The starting design was a 69-residue helical minibinder that lay with its fourth helix across a largely acidic face of the target, a Knr4/Smi1-like domain-containing protein from Nocardioides. All structures described here are computed models of the two proteins together, and every binding outcome is a prediction drawn from them, not a measurement.

Target sequence: MSSSLAARLEVLADAYALRGYDVRPNLLPGATSGELDEVEAALGVVLPASYRELYGWSAGVIDEFGTAPRMRFRDESLLPLARVVEERDRLLEVYDWCESVDGRVVAPFASFEGSVLVVACGPQRLTSAVPHPVISYFQGIDVYYDSIEAMVETCIAWASQEGWGPYEAAPNEMEVWRRFNGSVEF

Starting binder: MTVKEFAEDLKERAKKNFSDEEIDELFEEILEVSDDVDEIFEIIDKVKESGNLLAKHKLKRKVVRHISR

Predicted complex (target, then binder):
């Protein structure tokens, strides 16, 4: 809690590396505030501070589609900042029927095989309990974490448990999730 | 077993964590009761009603990979 999000992301990357899943060689340098300003303008949103801090830590995964370890939040890998606007446009097109989330107020940040994680940059109908929930777009739309910070803490807790591996679920996965995401209703 | 009966059974079973092996087994069970993608996603949505969002997401991943092959 007293640590910056960047420091917590380092803890997460260290936890992965202890299990032989070293994500750091496959990460871009952090984005500049100017690059983030351009994305903010292109999306037409106000990016949350946590989103800016996430991408300030790394501008995303270099090799999204190969076998190299990827910085991931359970399944979804940190989306290269250069593809964020494109991905938001795709979500608007694919989910044009959805009334529960205004796709114009979301900022994507992670993806994997058709699933996308976004952060809400403004109000949406799924929840009002938290200002910037993480929402999953994957054959439907669900609130997935209370915030980017909560997501990172959840991932640290999962990766720190004995028995976790890159391809193996943590024991008590759902109980851990509930510990850090108590404002999100399921 | 009918699709409806299986969906109610799955809802009860999903009140606890599943191992990855159990997810694989559940996916195979789902395929035995239905080959209609829309119906399969409706079954999987019952997992959310038990509060097991993570199991729901894993099963959706299995479906997506299955229909892509």
């Amino acid at each position: 809690m007293s640590s910056s999000l960047a420091a917590r992301l380092e803890v997460l990357a260290d936890a992965y590396a202890l299990r032989g899943y070293d994500v750091r060689p496959n990460l871009l340098p952090g984005a500049t505030s100017g690059e983030l300003d351009e994305v903010e303008a292109a999306l037409g949103v106000v990016l949350p501070a946590s989103y800016r801090e996430l991408y300030g830590w790394s501008a995303g995964v270099i090799d999204e589609f190969g076998t190299a370890p990827r910085m991931r939040f359970r399944d979804e890998s940190l989306l290269p900042l250069a593809r964020v606007v494109e991905e938001r446009d795709r979500l608007l097109e694919v989910y044009d029927w959805c009334e529960s989330v205004d796709g114009r107020v979301v900022a994507p940040f992670a993806s994997f095989e058709g699933s996308v994680l976004v952060v809400a940059c403004g109000p949406q109908r799924l929840t009002s309990a938290v200002p910037h929930p993480v929402i999953s777009y994957f054959q439907g739309i669900d609130v997935y974490y209370d915030s980017i910070e909560a997501m990172v803490e959840t991932c640290i807790a999962w990766a720190s448990q004995e028995g976790w591996g890159p391809y193996e679920a943590a024991p008590n996965e759902m109980e851990v999730w509930r510990r850090f995401n108590g404002s999100v209703e399921f | 077993m009918t699709v409806k009966e299986f969906a109610e059974d799955l809802k009860e079973r999903a009140k606890k964590n599943f191992s990855d092996e159990e997810i694989d087994e559940l996916f195979e069970e789902i395929l035995e009761v239905s080959d209609d993608v829309d119906e399969i996603f409706e079954i999987i949505d019952k997992v959310k009603e038990s509060g097991n969002l993570l199991a729901k997401h894993k099963l959706k991943r299995k479906v997506v990979r299955h229909i892509s092959r």

At the beginning of helix 4, binder Leu53 and Leu54 rested against target Tyr144 and Trp177, and binder His57 hydrogen-bonded to target Arg74 and Glu76. Further along, binder Lys60, Arg61 and Val64 gathered around target Phe138. Salt bridges ran from binder Lys48 and Lys56 to target Asp142, from Lys58 to target Glu173, from Arg61 to target Asp75 and Glu76, and from Arg65 to target Glu113.

## Round 1: K58E

K58E was predicted to bind more weakly than the starting design, which remained the parent sequence. Binder Lys58 had paired with target Glu173 while sitting near the positive charge of target Arg74. The variant could not be placed reliably on the target, but reversing the charge plausibly cost more beside Glu173 than it gained beside Arg74.

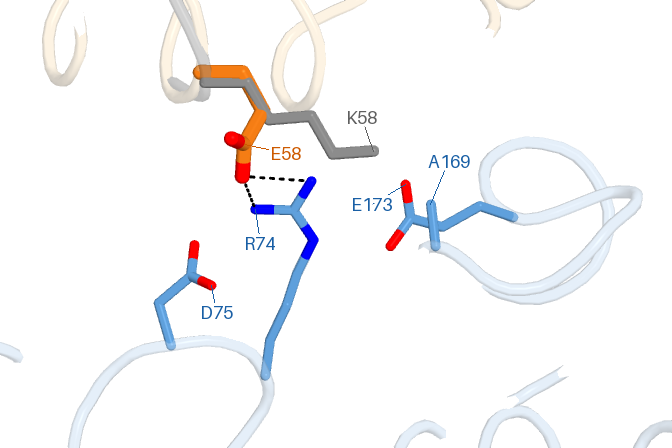
K58E is shown with the old side chain in gray, the new one in orange, and target Arg74, Asp75, Ala169 and Glu173 in blue. In every panel, a dashed line is a polar contact in that particular model; the text counts only contacts that most of the models share.

## Round 2: K56H + K60Q

Predicted binding was greatly reduced by K56H + K60Q, and the pair was dropped. Binder Lys56 had formed a salt bridge with target Asp142, while Lys60 lay against target Phe138 and Gln139 and hydrogen-bonded to their backbone. No dependable model of the new contacts emerged. Losing positive charge against an acidic surface is a likely cause, though neither swap was tested alone.

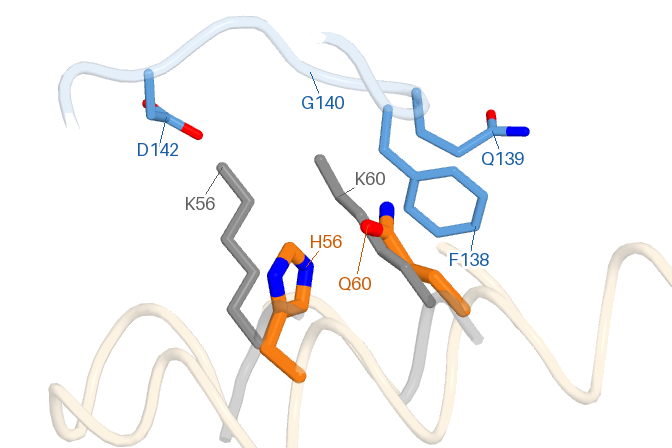
K56H + K60Q is shown with target Phe138, Gln139, Gly140 and Asp142.

## Round 3: R61Q

R61Q was predicted to impair binding and was not kept. Besides its salt bridges, binder Arg61 had hydrogen-bonded to target Ser115 and the backbone of target Phe112 and Glu113. Glutamine is shorter and neutral, so it probably could not span this network, although the variant's position on the target was uncertain.

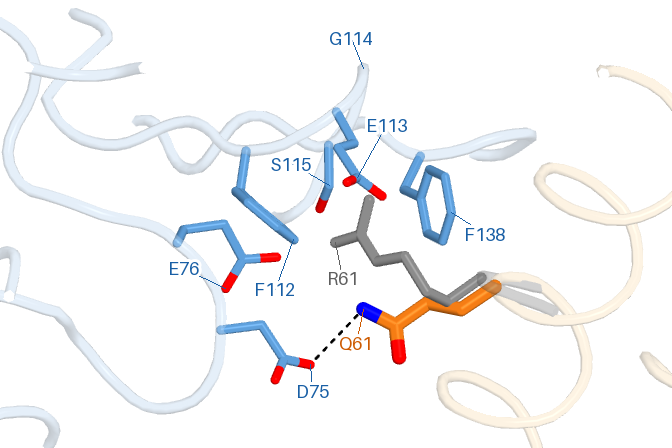
R61Q appears among target Asp75, Glu76, Phe112, Glu113, Ser115 and Phe138.

## Round 4: N17E + F41I

The N17E + F41I variant was predicted to bind much more weakly, leaving the parent sequence as it was. Asn17, in a binder loop, had touched target Asn172 and hydrogen-bonded to the backbone of target Met174. Phe41, on binder helix 3, had leaned on target Gln139. A new negative charge near target Glu173 and Glu175 may have been unfavorable, as may the loss of the aromatic ring. The swaps came together and gave no trustworthy bound structure, so the cause stayed open.

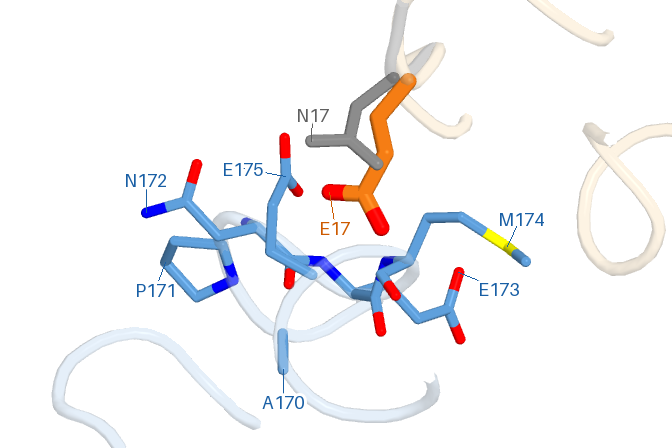
N17E, with the variant laid onto the earlier design's pose, is shown beside target residues Ala170 through Glu175.

## Round 5: H57R + K58R

H57R + K58R was predicted to bind much more tightly and became the parent sequence. Binder Arg57 made a salt bridge with target Glu76, where histidine had offered a hydrogen bond. It also hydrogen-bonded to target Ser136 and stayed against Tyr144, while giving up the target's Arg74 and Phe138. Binder Arg58 behaved much like the lysine, pairing with target Glu173 near Arg74.

Elsewhere, binder Lys60 lost its hydrogen bond to the backbone of target Phe138, and Arg61 its bridge to target Asp75. The new charge pair at position 57 is the most visible explanation for the gain, but the credit belongs to the two swaps jointly.

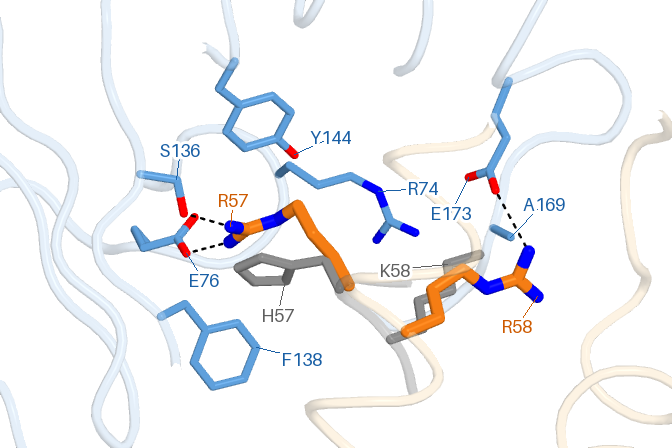
H57R + K58R is shown with target Arg74, Glu76, Ser136, Phe138, Tyr144 and Glu173.

## Round 6: K56R + R57K

K56R + R57K was predicted to impair binding severely and was discarded. Both salt bridges survived, with binder Arg56 meeting target Asp142 and Lys57 meeting target Glu76. Lys57 also hydrogen-bonded to target Ser115 and Ser136. However, binder Lys48 and Leu53 no longer pressed against Asp142, and binder Arg61 lost its bond to Ser115. Conserving charge was apparently not enough, perhaps because the changed shapes disturbed neighboring side chains.

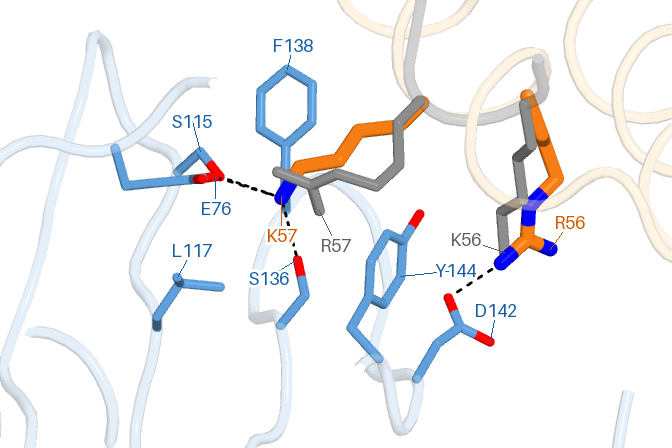
K56R + R57K appears with target Glu76, Ser115, Ser136, Phe138, Asp142 and Tyr144.

## Round 7: R57G

With R57G, predicted binding was sharply reduced, so arginine stayed. Glycine only grazed target Phe138 and Tyr144 and had no side chain to reach Glu76 or Ser136. Binder Leu54 also lost touch with Tyr144. The emptied site probably accounts for much of the loss, and glycine's tendency to loosen helices may have added to it.

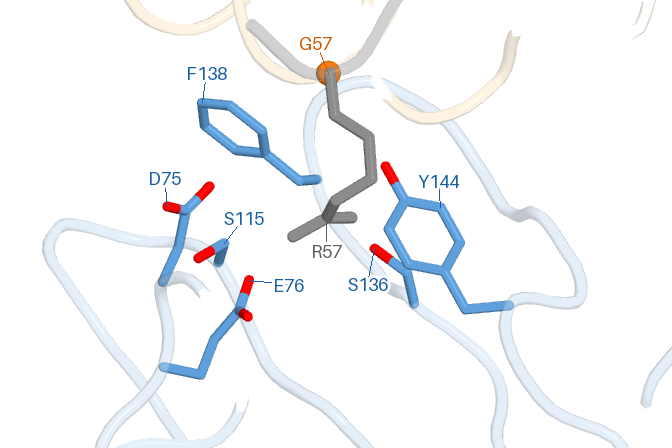
R57G is shown with target Glu76, Ser136, Phe138 and Tyr144.

## Round 8: R57T

R57T was predicted to bind far more weakly than the parent sequence and was set aside. Threonine touched target Tyr144 and hydrogen-bonded to it, but the links to target Glu76 and Ser136 were gone, and binder Leu54 again came away from Tyr144. A small polar side chain seemed unable to reach far enough, and its beta branching is also poorly suited to a helix.

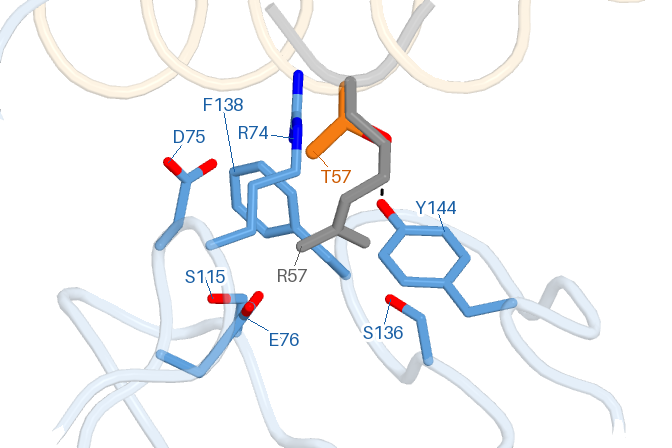
R57T is shown near target Arg74, Glu76, Ser136 and Tyr144.

## Round 9: L54P

L54P was predicted to improve binding and joined Arg57 and Arg58 in the parent sequence. Leucine had contacted target Tyr144, Trp158, Glu173 and Trp177, of which proline kept only Glu173 and Trp177. Meanwhile binder Arg57 gained a hydrogen bond to Tyr144 and binder Asn17 settled against target Pro171, although binder Asp20 approached the like-charged target Glu168.

Position 54 lies in the first turn of helix 4, where proline can fix the backbone without breaking a helical hydrogen bond. Its rigidity and compact ring may have helped the neighboring residues seat themselves.

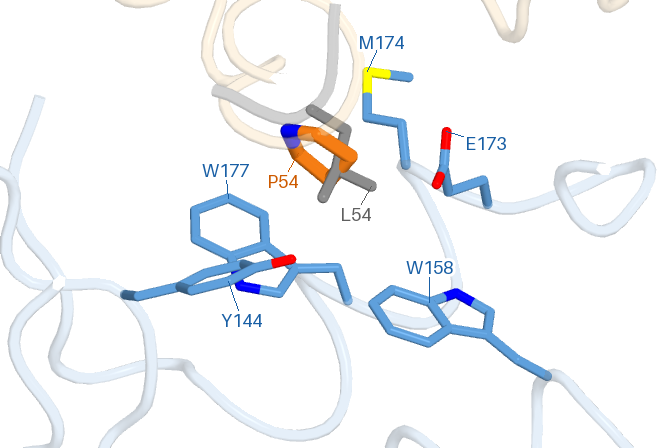
L54P appears with target Tyr144, Trp158, Glu173, Met174 and Trp177.

## Round 10: S50G + R61L

Predicted binding was greatly reduced for S50G + R61L, and neither swap was carried forward. Position 50, at the end of binder helix 3, only brushed target Arg178 as either serine or glycine. Binder Leu61 still lay against target Phe112 and Phe138, but could not reproduce arginine's salt bridge to target Glu113 or its hydrogen bonds to Ser115 and the nearby backbone. Binder Asn17 also lost contacts with target Pro171, Glu173 and Glu175, suggesting that the disturbance spread across the interface.

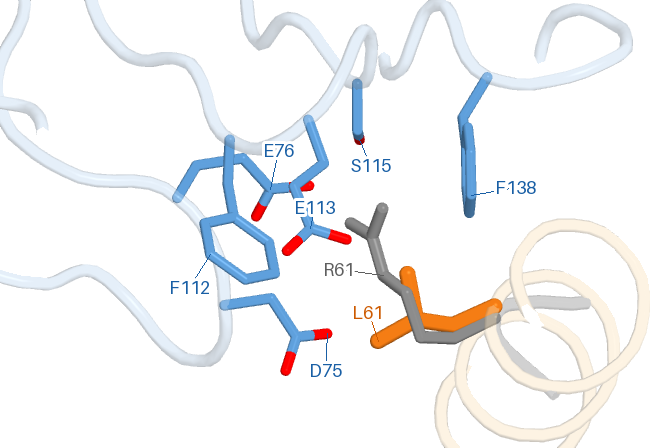
R61L is shown with target Phe112, Glu113, Ser115 and Phe138.

## Round 11: R61L

R61L alone was predicted to bind more weakly and was not adopted. Leucine retained only the contact with target Phe138. Binder Asn17 also left target Pro171, and Arg57 lost its hydrogen bond to target Tyr144. Together with R61Q, this suggested that the site favors arginine's combination of reach, charge and hydrogen bonding. The loss was milder than in round 10, hinting that S50G had carried a cost there.

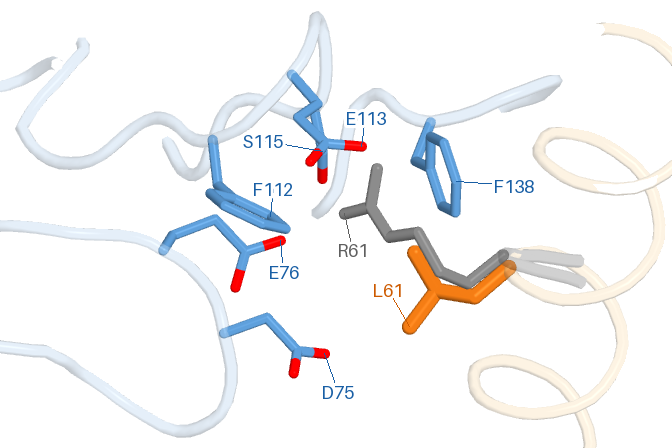
R61L appears among target Asp75, Glu76, Phe112, Glu113, Ser115 and Phe138.

## Round 12: R57H + R61L

R57H + R61L was predicted to impair binding, and the parent sequence stood. Binder His57 hydrogen-bonded to target Glu76 in place of the salt bridge and sat against target Phe138 and Tyr144. Binder Leu61 touched target Asp75, Phe112 and Phe138 but made no polar bonds. The decline was of the same order as for R61L alone, so histidine appeared to add little further harm.

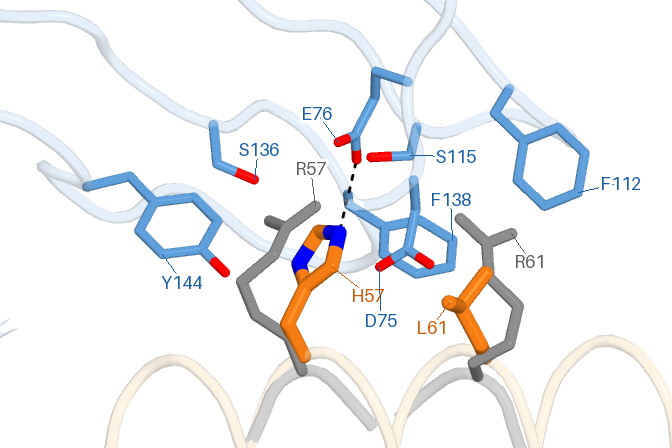
R57H + R61L is shown with target Asp75, Glu76, Phe112, Phe138 and Tyr144.

## Round 13: P54M

The P54M variant was predicted to bind much more weakly, so proline was retained. Methionine recovered the contacts with target Tyr144 and Trp158 that leucine had once made, and the backbone of binder Ser50 and Gly51 gained hydrogen bonds to target Arg178. Binder Asn17 and Arg58 came away from target Pro171 and Ala169, respectively. These changes do not readily explain so large a loss. Since proline outperformed both leucine and methionine, backbone shape may matter more here than hydrophobic bulk.

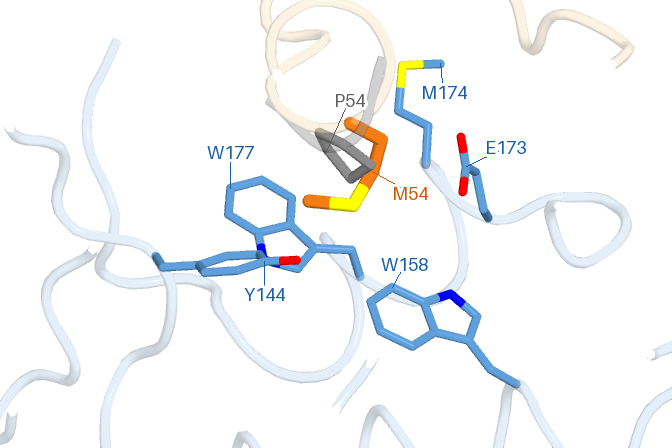
P54M is shown beside target Tyr144, Trp158, Glu173, Met174 and Trp177.

## Round 14: D45E + R57H

Predicted binding was essentially unchanged by D45E + R57H, and the parent sequence was kept. Asp45 on binder helix 3 had made no lasting contact, whereas the longer glutamate brought its negative charge near target Asp142. Binder His57 hydrogen-bonded to target Arg74 and Glu76 and lay against Phe138 and Tyr144, which may have offset the lost arginine contacts. As in round 12, histidine looked tolerable with Pro54 and Arg58 present, a reason not to attribute the gain in round 5 to Arg57 alone.

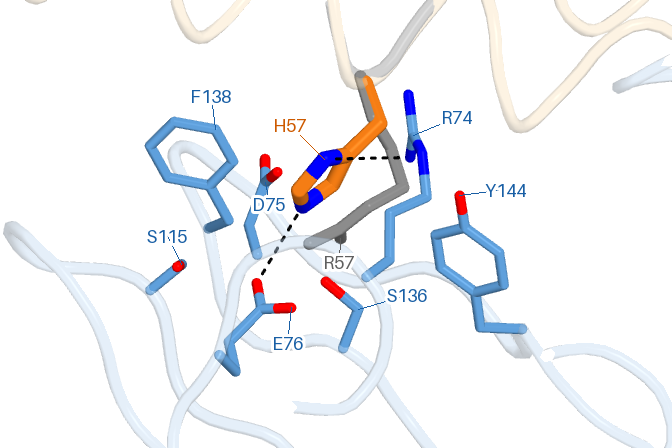
R57H appears with target Arg74, Glu76, Ser136, Phe138 and Tyr144.

## Round 15: R65F

R65F left predicted binding about the same and was not taken up. Binder Arg65, late in helix 4, had paired with target Glu113, while phenylalanine found no stable partner. Binder Arg61 gained a bridge to target Asp75 and lost its hydrogen bonds to the backbone of target Phe112 and Glu113. Either the bridge from position 65 contributed little or this rearrangement made up for it.

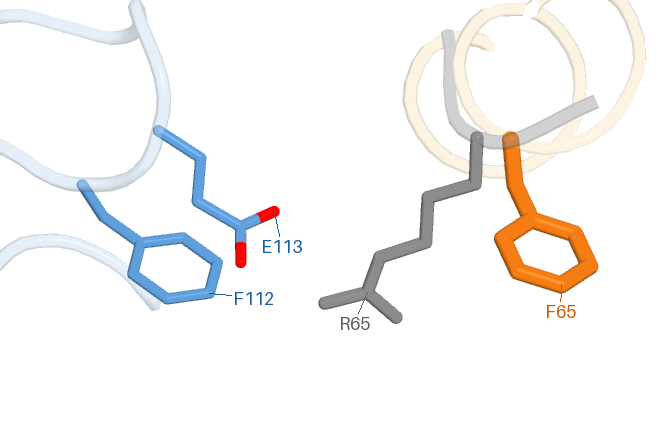
R65F is shown with target Phe112 and Glu113.

## Round 16: R61L + S68N

R61L + S68N was predicted to impair binding strongly and was dropped. Binder Leu61 again touched only target Phe138, without arginine's polar network. Position 68, near the binder's C-terminus, made no consistent contact before or after the swap, so the contacts leave unexplained why the pair fared worse than R61L alone.

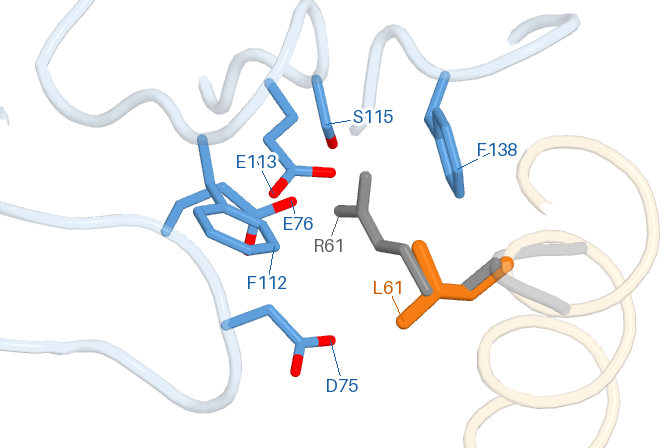
R61L is shown near target Asp75, Glu76, Phe112, Glu113, Ser115 and Phe138.

## The final design and what the target favors

The best design was the parent sequence from round 9, carrying L54P + H57R + K58R. It was predicted to bind much more tightly than the starting design, and its interface was modeled with confidence.

Final binder: MTVKEFAEDLKERAKKNFSDEEIDELFEEILEVSDDVDEIFEIIDKVKESGNLPAKRRLKRKVVRHISR

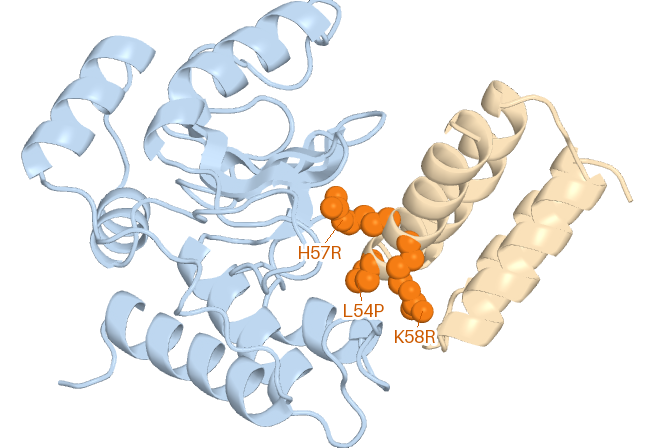
The whole final complex is shown with the target in pale blue, the binder in pale orange, and the side chains of L54P + H57R + K58R as orange spheres.

The predictions favor a positively charged helix that lies over target Phe138, Tyr144 and Trp177 and reaches the acidic residues around them. In its first turn, binder position 54 does best with a compact proline against Trp177. Position 57 favors a side chain that both rests on Tyr144 and reaches target Glu76: arginine serves, and histidine appears tolerable alongside Pro54 and Arg58. Position 58 favors a positive charge facing target Glu173, and position 61 favors arginine for its bonds around target Phe112, Glu113 and Ser115.

Binder Asn17, Phe41, Lys56 and Lys60 are prudent to keep, although they were changed only in pairs. Binder Lys48, Leu53 and Val64 also line the interface but were never varied, while position 65 appears to have room for change. The predictions argue against glycine or threonine at 57, a negative charge at 58, glutamine or leucine at 61, and a larger hydrophobic side chain at 54, even when it touches more of the target.